# Reading a minibinder's interface with NlpE

The target is copper resistance protein NlpE from Bacteroidota: MKTQILASALALTLLISCNKKDDNKRPIDTAAPEATAMVNSKSCYQYASDKDTVSMTLAMSANNANGELIYKLAEKDRNTGTFSGTFIGDTLFADYTFDSEGTSSVREAVFLKSGDKLIEGNGEMEERSNKMCFKNPKKISFDSATIVLVKEDCR

The starting minibinder has 69 residues: QDEFQQEVFEEIAEEFFEARRDYQEKAGGDNDYFDPNNPAYQKFQEELSEEFQEEYEEFKEEWEKRRRQ

The two are predicted to dock like this:
């Protein structure tokens, strides 16, 4: 399992270079997510049980994702906020900025897209510079997720 | 290809989050480091996304080659 991507070091050196592409047209049918103008795909997702809801709006521009995310969990304070991040493959890696009990906080979040579902990833977290971060991102798990958001119509 | 997705996740997640943490630290005491309307964040997000999409595609290509051996 120790597959090393030799390009990872080279990719870091290329991050500084502007990758300029000259697009006369925006082919949409190529299956690869491409930036289409500012018209982002917009989707809504919800998890609901008898006592809990989690609601997300998701706006995409190419692989970049932004939106609102609200946790209304019966045993916990309501979290209301926004996230911003990027899909790499089927996984959304994001930062979630939210209010809880009148205090603003930031934490890392991951979601695995599987069909019309977004499965929340779980892992041990620790505080770094006023942000709650995954302590070991390689150990984030989706297998025992309680929160699985399902795509629905937006209103 | 669950094994492929797991290897991609394990190889990429730490690097991707570290890059975002580094951006946050360099932004300094501003609460809006991840605001999609912030031009500095927009530029960072575009560049980071492009880099990691390229890394993902290269890893995927190598994975597919290895499978055919």
């Amino acid at each position: 399992m120790k597959t090393q991507i030799l390009a990872s070091a080279l990719a870091l050196t290329l991050l500084i270079s502007c990758n300029k592409k000259d697009d006369n047209k925006r082919p949409i049918d190529t299956a690869a997510p491409e930036a289409t103008a500012m018209v982002n795909s917009k989707s809504c997702y919800q998890y609901a049980s008898d006592k809990d809801t989690v609601s997300m709006t998701l706006a995409m521009s190419a692989n970049n994702a932004n939106g609102e995310l609200i946790y209304k969990l019966a045993e916990k304070d309501r979290n209301t906020g926004t996230f911003s991040g990027t899909f790499i493959g089927d996984t959304l890696f994001a930062d979630y900025t939210f209010d809880s009990e009148g205090t603003s906080s930031v934490r890392e979040a991951v979601f695995l897209k599987s069909g019309d579902k977004l499965i929340e990833g779980n892992g041990e977290m620790e505080e770094r510079s006023n942000k709650m971060c995954f302590k070991n991102p390689k150990k984030i798990s989706f297998d025992s997720a309680t929160i699985v958001l399902v795509k629905e119509d937006c209103r | 290809q669950d094994e492929f997705q797991q290897e991609v996740f394990e190889e990429i997640a730490e690097e991707f989050f570290e890059a975002r943490r580094d951006y946050q630290e360099k932004a300094g005491g501003d609460n809006d480091y991840f605001d999609p309307n912030n031009p500095a964040y927009q530029k960072f997000q575009e560049e980071l996304s492009e880099e990691f999409q390229e890394e993902y595609e290269e890893f995927k290509e190598e994975w597919e080659k290895r499978r055919r051996q």

Two binder helices lie against the target's strands and nearby loops. The site has a hydrophobic patch, including Ile88, Phe93 and Ile140, bordered by polar residues such as Ser84, Asp95, Glu108 and Arg128.

All structures and outcomes here are computed, and none is confirmed by experiment. Each design makes substitutions in the parent sequence, meaning the best binder so far.

## Around the hydrophobic patch

Q: Binder Glu58 has no steady target contact. Is E58R a help, a hindrance or neither for binding?

A: Neither, by prediction, so the parent sequence stays. The arginine finds no lasting partner either.

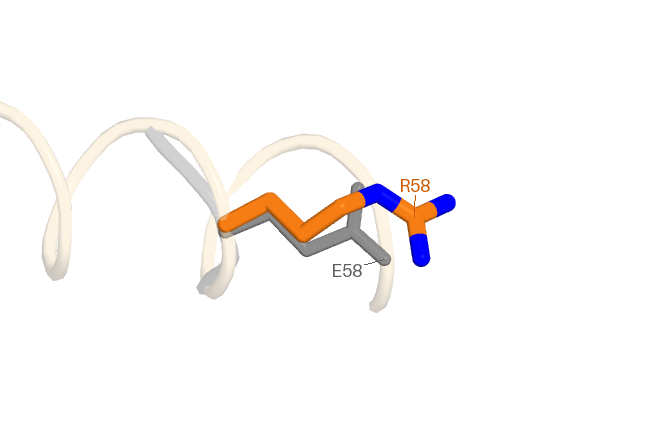
E58R, with no target residue near enough to draw; close-ups show old side chains in gray, new ones in orange and target residues in blue. In every panel, a dashed line is a polar contact in that particular model; a bond that most other predictions lack is treated as absent in the text.

Q: Binder Phe16, in helix 1, rests against target Thr86, Ile88 and Phe93. What does F16I do to affinity?

A: It raises predicted affinity and is carried forward. Isoleucine keeps the Ile88 and Phe93 contacts, while target Thr86 now hydrogen-bonds to binder Gln45. A smaller hydrophobic side chain may let the helices settle more comfortably.

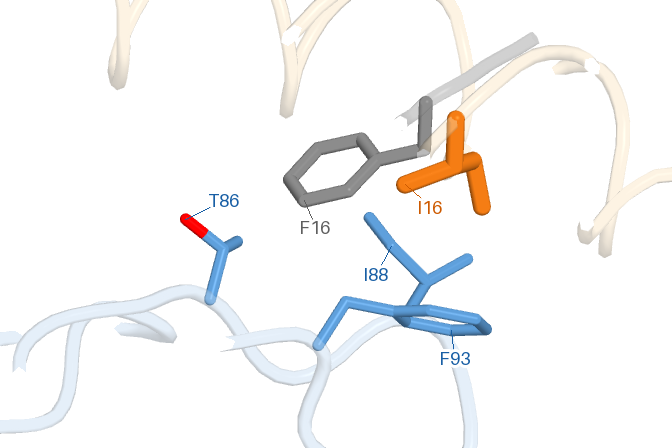
F16I beside target Thr86, Ile88 and Phe93.

Q: Binder Gln53, in helix 2, hydrogen-bonds to the target's Phe87 backbone and touches its Ile88. Does Q53F give the target a stronger partner?

A: No, a weaker one is predicted, and it is dropped. The ring makes no steady contact, and its inability to replace the hydrogen bond probably explains the loss.

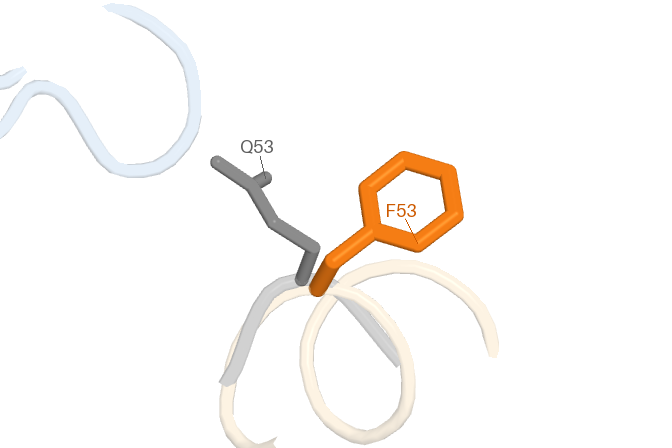
Q53F, with no target residue near enough to draw.

Q: Binder Gln1 makes a backbone hydrogen bond to target Asp143. Which binds more strongly, Q1M or the parent sequence?

A: Q1M is predicted to, and it is kept. Methionine preserves that bond and reaches target Leu112 and Phe142, plausibly extending the hydrophobic interface.

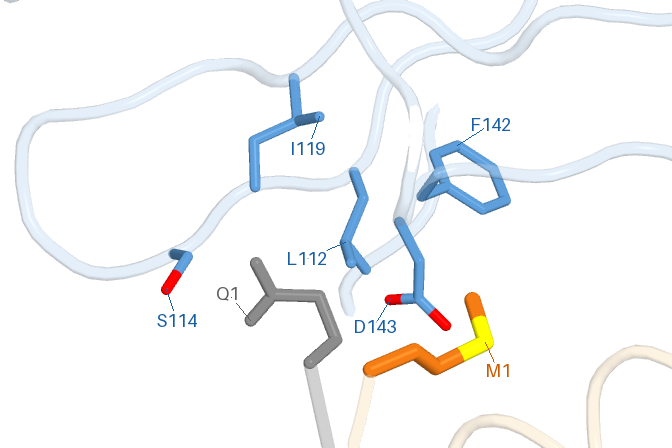
Q1M near target Leu112, Phe142 and Asp143.

Q: Binder Phe17 touches target Phe93, Glu108, Val110, Phe134, Pro137 and Ile140. What is the verdict on F17L: help, hindrance or neither?

A: Neither, as modelled, and phenylalanine stays. The binder shifts, and leucine retains only Phe93 and Pro137. The contacts do not explain why losing so much costs so little.

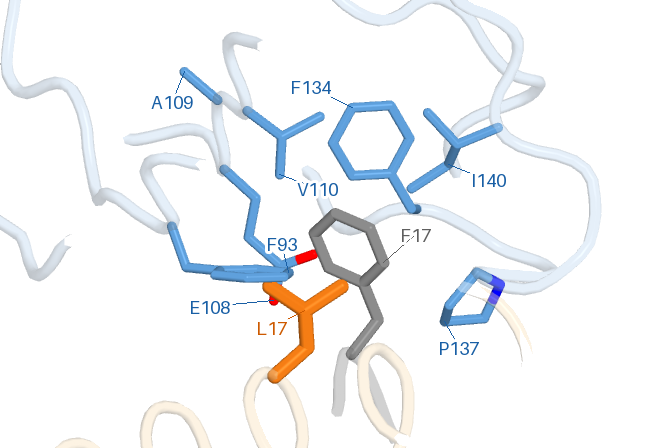
F17L amid target residues including Phe93, Val110, Phe134 and Pro137.

Q: Binder Tyr56, in helix 2, lies against target Ile88 and Gly89. What does Y56L do to affinity?

A: It lowers predicted affinity and is discarded. Leucine only grazes those residues, and the binder moves, suggesting that this edge favors a longer reach.

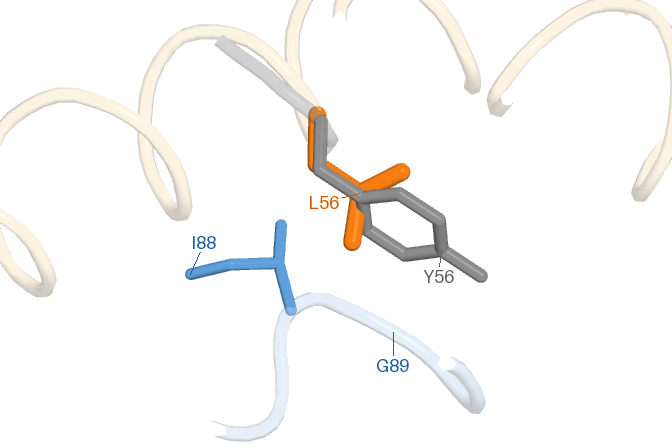
Y56L beside target Ile88 and Gly89.

## The binder's loop and the rim

Q: Binder Asn37, in the loop between the helices, has no consistent target contact. Does N37A make a stronger partner?

A: No, an equivalent one is predicted, so the parent sequence stands. Alanine likewise leaves the target unengaged.

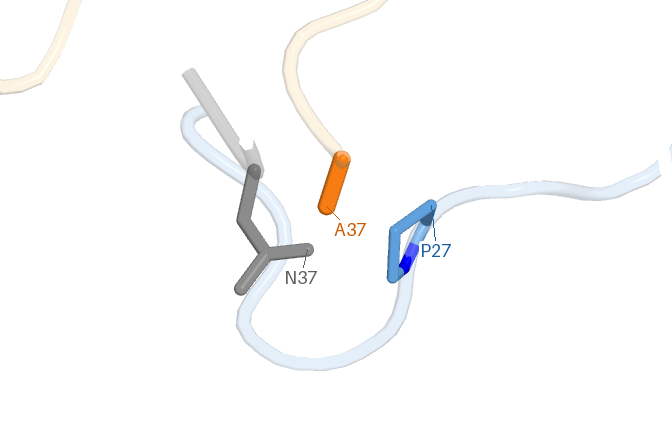
N37A with target Pro27.

Q: Binder Gln6 has no steady target partner, and binder Phe34 leans on target Asp95. How does Q6R/F34L rank against the parent sequence?

A: The design is computed to bind more strongly and becomes the parent sequence. In a shifted pose, binder Arg6 hydrogen-bonds to the backbones of target Lys138 and Ile140. Binder Leu34 still touches Asp95, and its backbone bonds to target Ser84. Arginine is well suited to reaching backbone carbonyls, but either substitution could supply the gain.

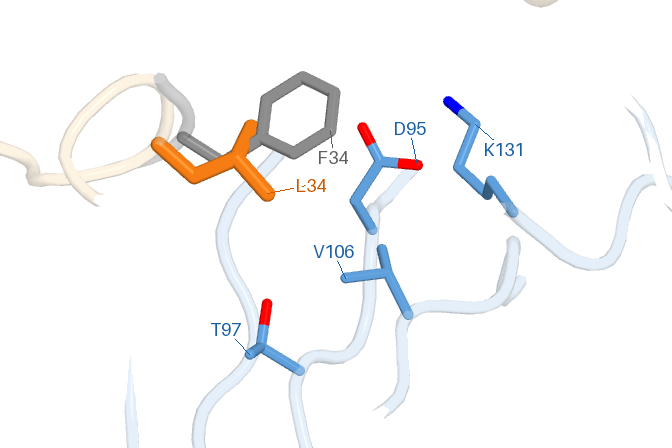
F34L near target Asp95, Thr97, Val106 and Lys131.

Q: Binder Gln24 hydrogen-bonds to the target's Lys131 and Ser129 backbone. Does Q24F help, hinder or do neither?

A: Neither, in the prediction, and it is not retained. The ring lies against Lys131, while binder Glu25 picks up a bond to Ser129, perhaps offsetting the lost bonds.

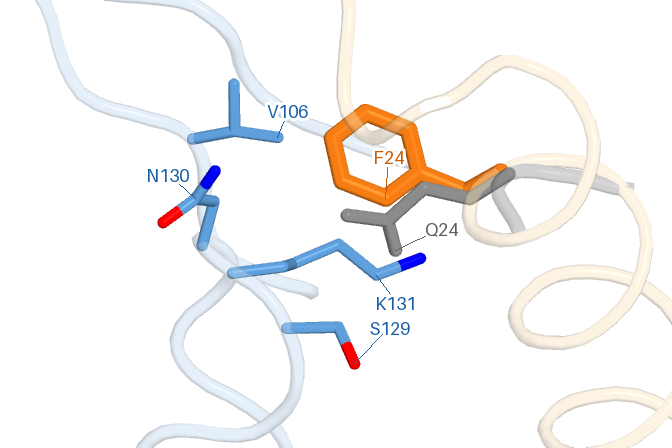
Q24F near target Val106, Ser129 and Lys131.

Q: Binder Glu15 has no steady target contact, and binder Gln24 still bonds to target Ser129 and Lys131. What does E15D/Q24F do to affinity?

A: Predicted affinity holds steady, so neither is adopted. The aspartate stays unengaged, and the ring meets target Val106 and Lys131. Packing may stand in for hydrogen bonding here.

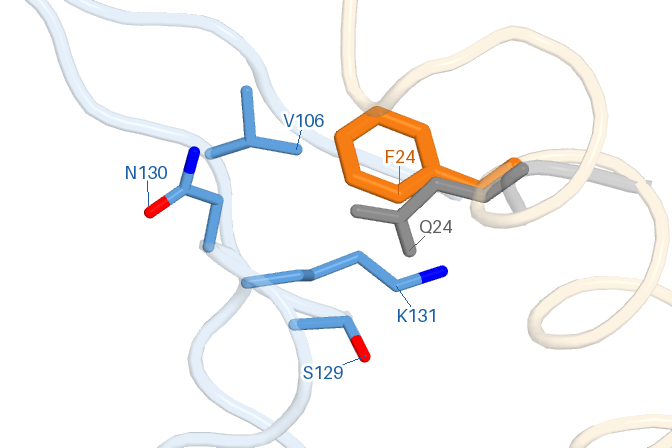
Q24F from the paired design, near target Val106, Ser129 and Lys131.

Q: Binder Gln5 hydrogen-bonds to target Asp90. Does Q5H give the target a stronger partner?

A: No, the modelled partner is weaker, and glutamine stays. Histidine keeps the bond and adds contact with target Leu112, so the contacts leave this loss unexplained.

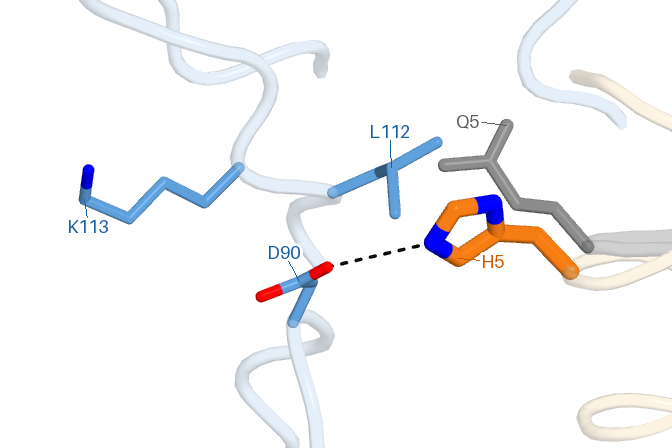
Q5H beside target Asp90, Leu112 and Lys113.

## The contact faces of both helices

Q: Binder Ile16 touches target Ile88 and Phe93. Binder Arg21 forms a salt bridge with target Glu108, bonds to the target's Phe134 backbone, and touches its Cys133 and like-charged Arg128. Which binds more strongly, I16L/R21Q or the parent sequence?

A: They look equivalent in the prediction, so nothing changes. Leucine keeps both contacts, and glutamine hydrogen-bonds to Glu108 and Arg128. Relief from charge repulsion may balance the lost salt bridge.

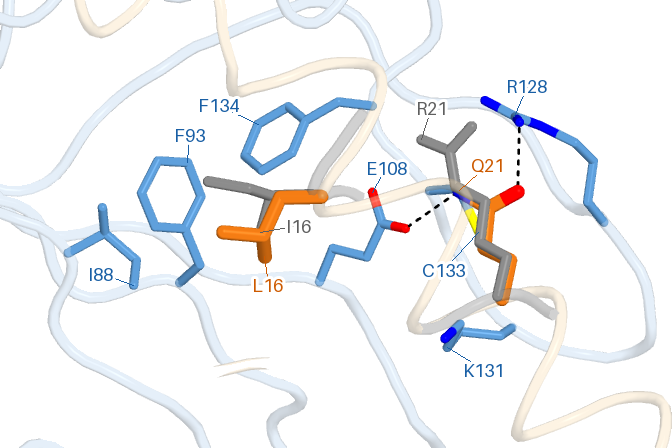
I16L/R21Q with target residues including Ile88, Phe93, Glu108 and Arg128.

Q: Binder Phe17 covers the patch around target Phe93, and binder Arg21 pairs with target Glu108. Is F17N/R21H a help, a hindrance or neither?

A: A large predicted hindrance, and it is dropped. Asparagine touches only target Pro137, while histidine hydrogen-bonds to target Glu108 and Arg128. Placing a small polar residue over hydrophobic surface is a plausible cause, though neither substitution is tested alone.

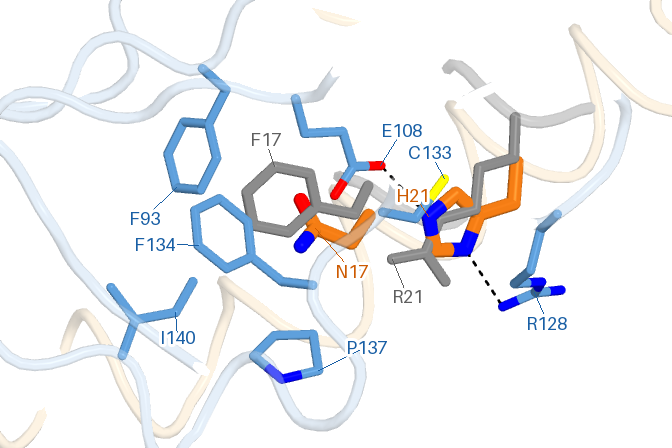
F17N/R21H near target Phe93, Glu108, Arg128 and Pro137.

Q: Binder Asn37 has no lasting target contact, whereas binder Phe52 rests on target Ile88. What does N37A/F52K do to affinity?

A: It sharply lowers predicted affinity and is discarded. The binder cannot be placed reliably, so its new contacts are unknown. Since N37A alone is neutral in an earlier parent sequence, F52K is the likely cause, perhaps because it puts a charge into hydrophobic packing.

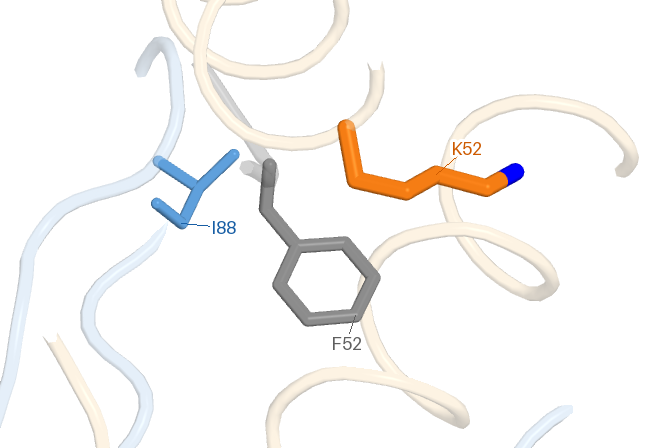
F52K overlaid on the earlier pose, beside target Ile88.

Q: Binder Gln45 touches target Asn64 and hydrogen-bonds to target Thr86. Does Q45L make a stronger partner?

A: No, an equivalent one is expected, and glutamine remains. Leucine keeps only the Asn64 contact. As the pose shifts, binder Tyr41 and Gln53 gain bonds to the target backbone, which may compensate.

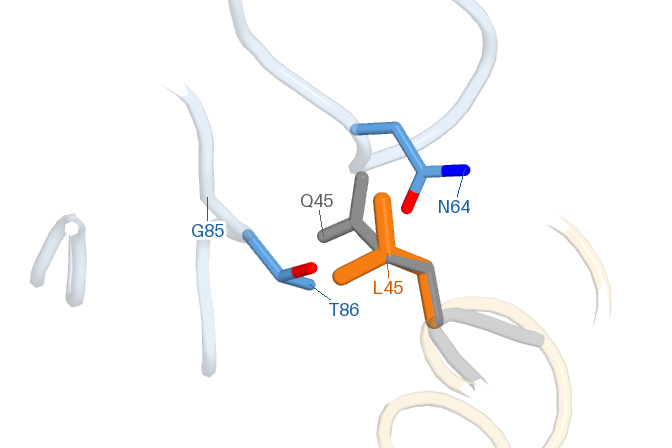
Q45L beside target Asn64, Gly85 and Thr86.

Q: Binder Arg21 pairs with target Glu108, and binder Phe52 meets target Ile88. How does R21K/F52W rank against the parent sequence?

A: The parent sequence is predicted to bind far more strongly and stays. No dependable pose emerges for the design. Lysine may miss arginine's hydrogen bonds, or tryptophan may be too bulky, but the two effects cannot be separated.

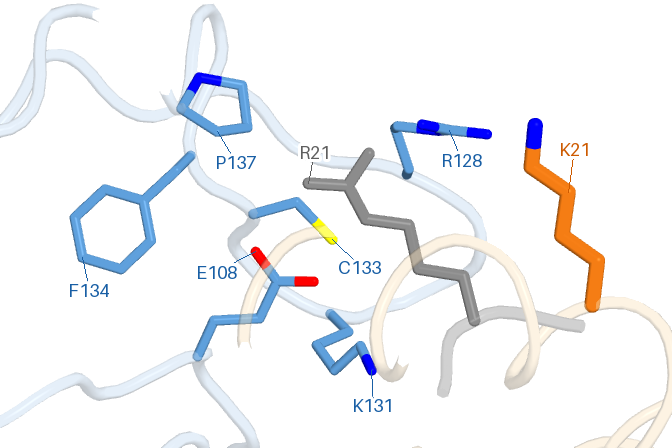
R21K overlaid on the earlier pose, near target Glu108, Arg128 and Phe134.

Q: Binder Phe9 sits against target Thr91, Phe93, Ile140 and Phe142, and binder Ile16 against target Ile88 and Phe93. Does F9Y/I16V help, hinder or do neither?

A: Neither, by prediction, and it is not kept. Tyrosine preserves the ring's contacts and bonds to the target's Pro137 backbone, while valine loses Ile88. Both effects may be small, or they may cancel.

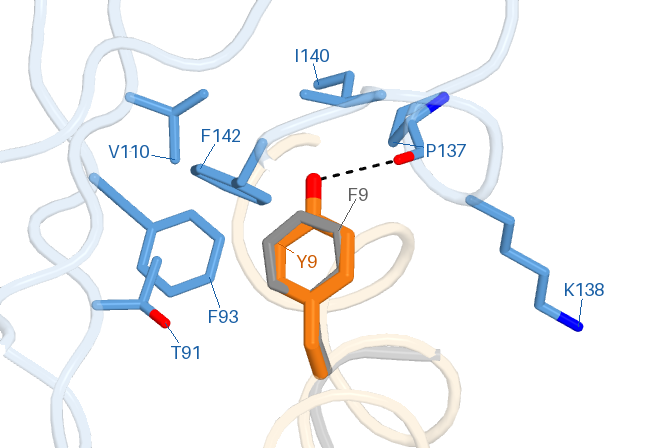
F9Y among target Thr91, Phe93, Pro137, Ile140 and Phe142.

## The whole interface

The best design carries Q1M/Q6R/F16I/F34L and is predicted to bind far better than the start, with a confidently modelled interface: MDEFQREVFEEIAEEIFEARRDYQEKAGGDNDYLDPNNPAYQKFQEELSEEFQEEYEEFKEEWEKRRRQ

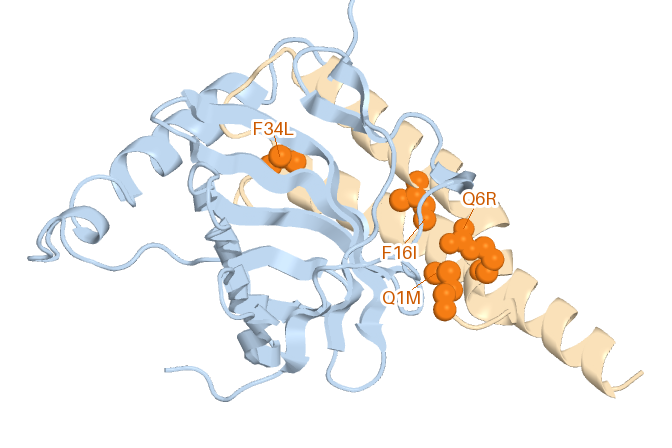
The final complex, with the target pale blue, the binder pale orange and the Q1M/Q6R/F16I/F34L side chains as orange spheres.

The predictions favor hydrophobic cover for the target's Ile88, Phe93, Leu112 and Phe142. On the binder, that means methionine at 1, an aromatic ring at 9, a compact aliphatic residue at 16, phenylalanine or leucine at 17, and Phe52 and Tyr56 on helix 2.

Around this patch, they favor hydrogen bonding from binder Gln5 and Gln53, and the combination of binder Arg6 and Leu34. Binder Glu18, Arg20 and Arg21 pair with target Arg128, Asp95 and Glu108, respectively, although the first two pairs are untested and glutamine can serve at 21 alongside I16L. Binder positions 15, 24, 37, 45 and 58 appear tolerant of the substitutions tried.

The predictions argue against Q5H, Q53F and Y56L, and most strongly against F17N/R21H and both pairs that replace binder Phe52.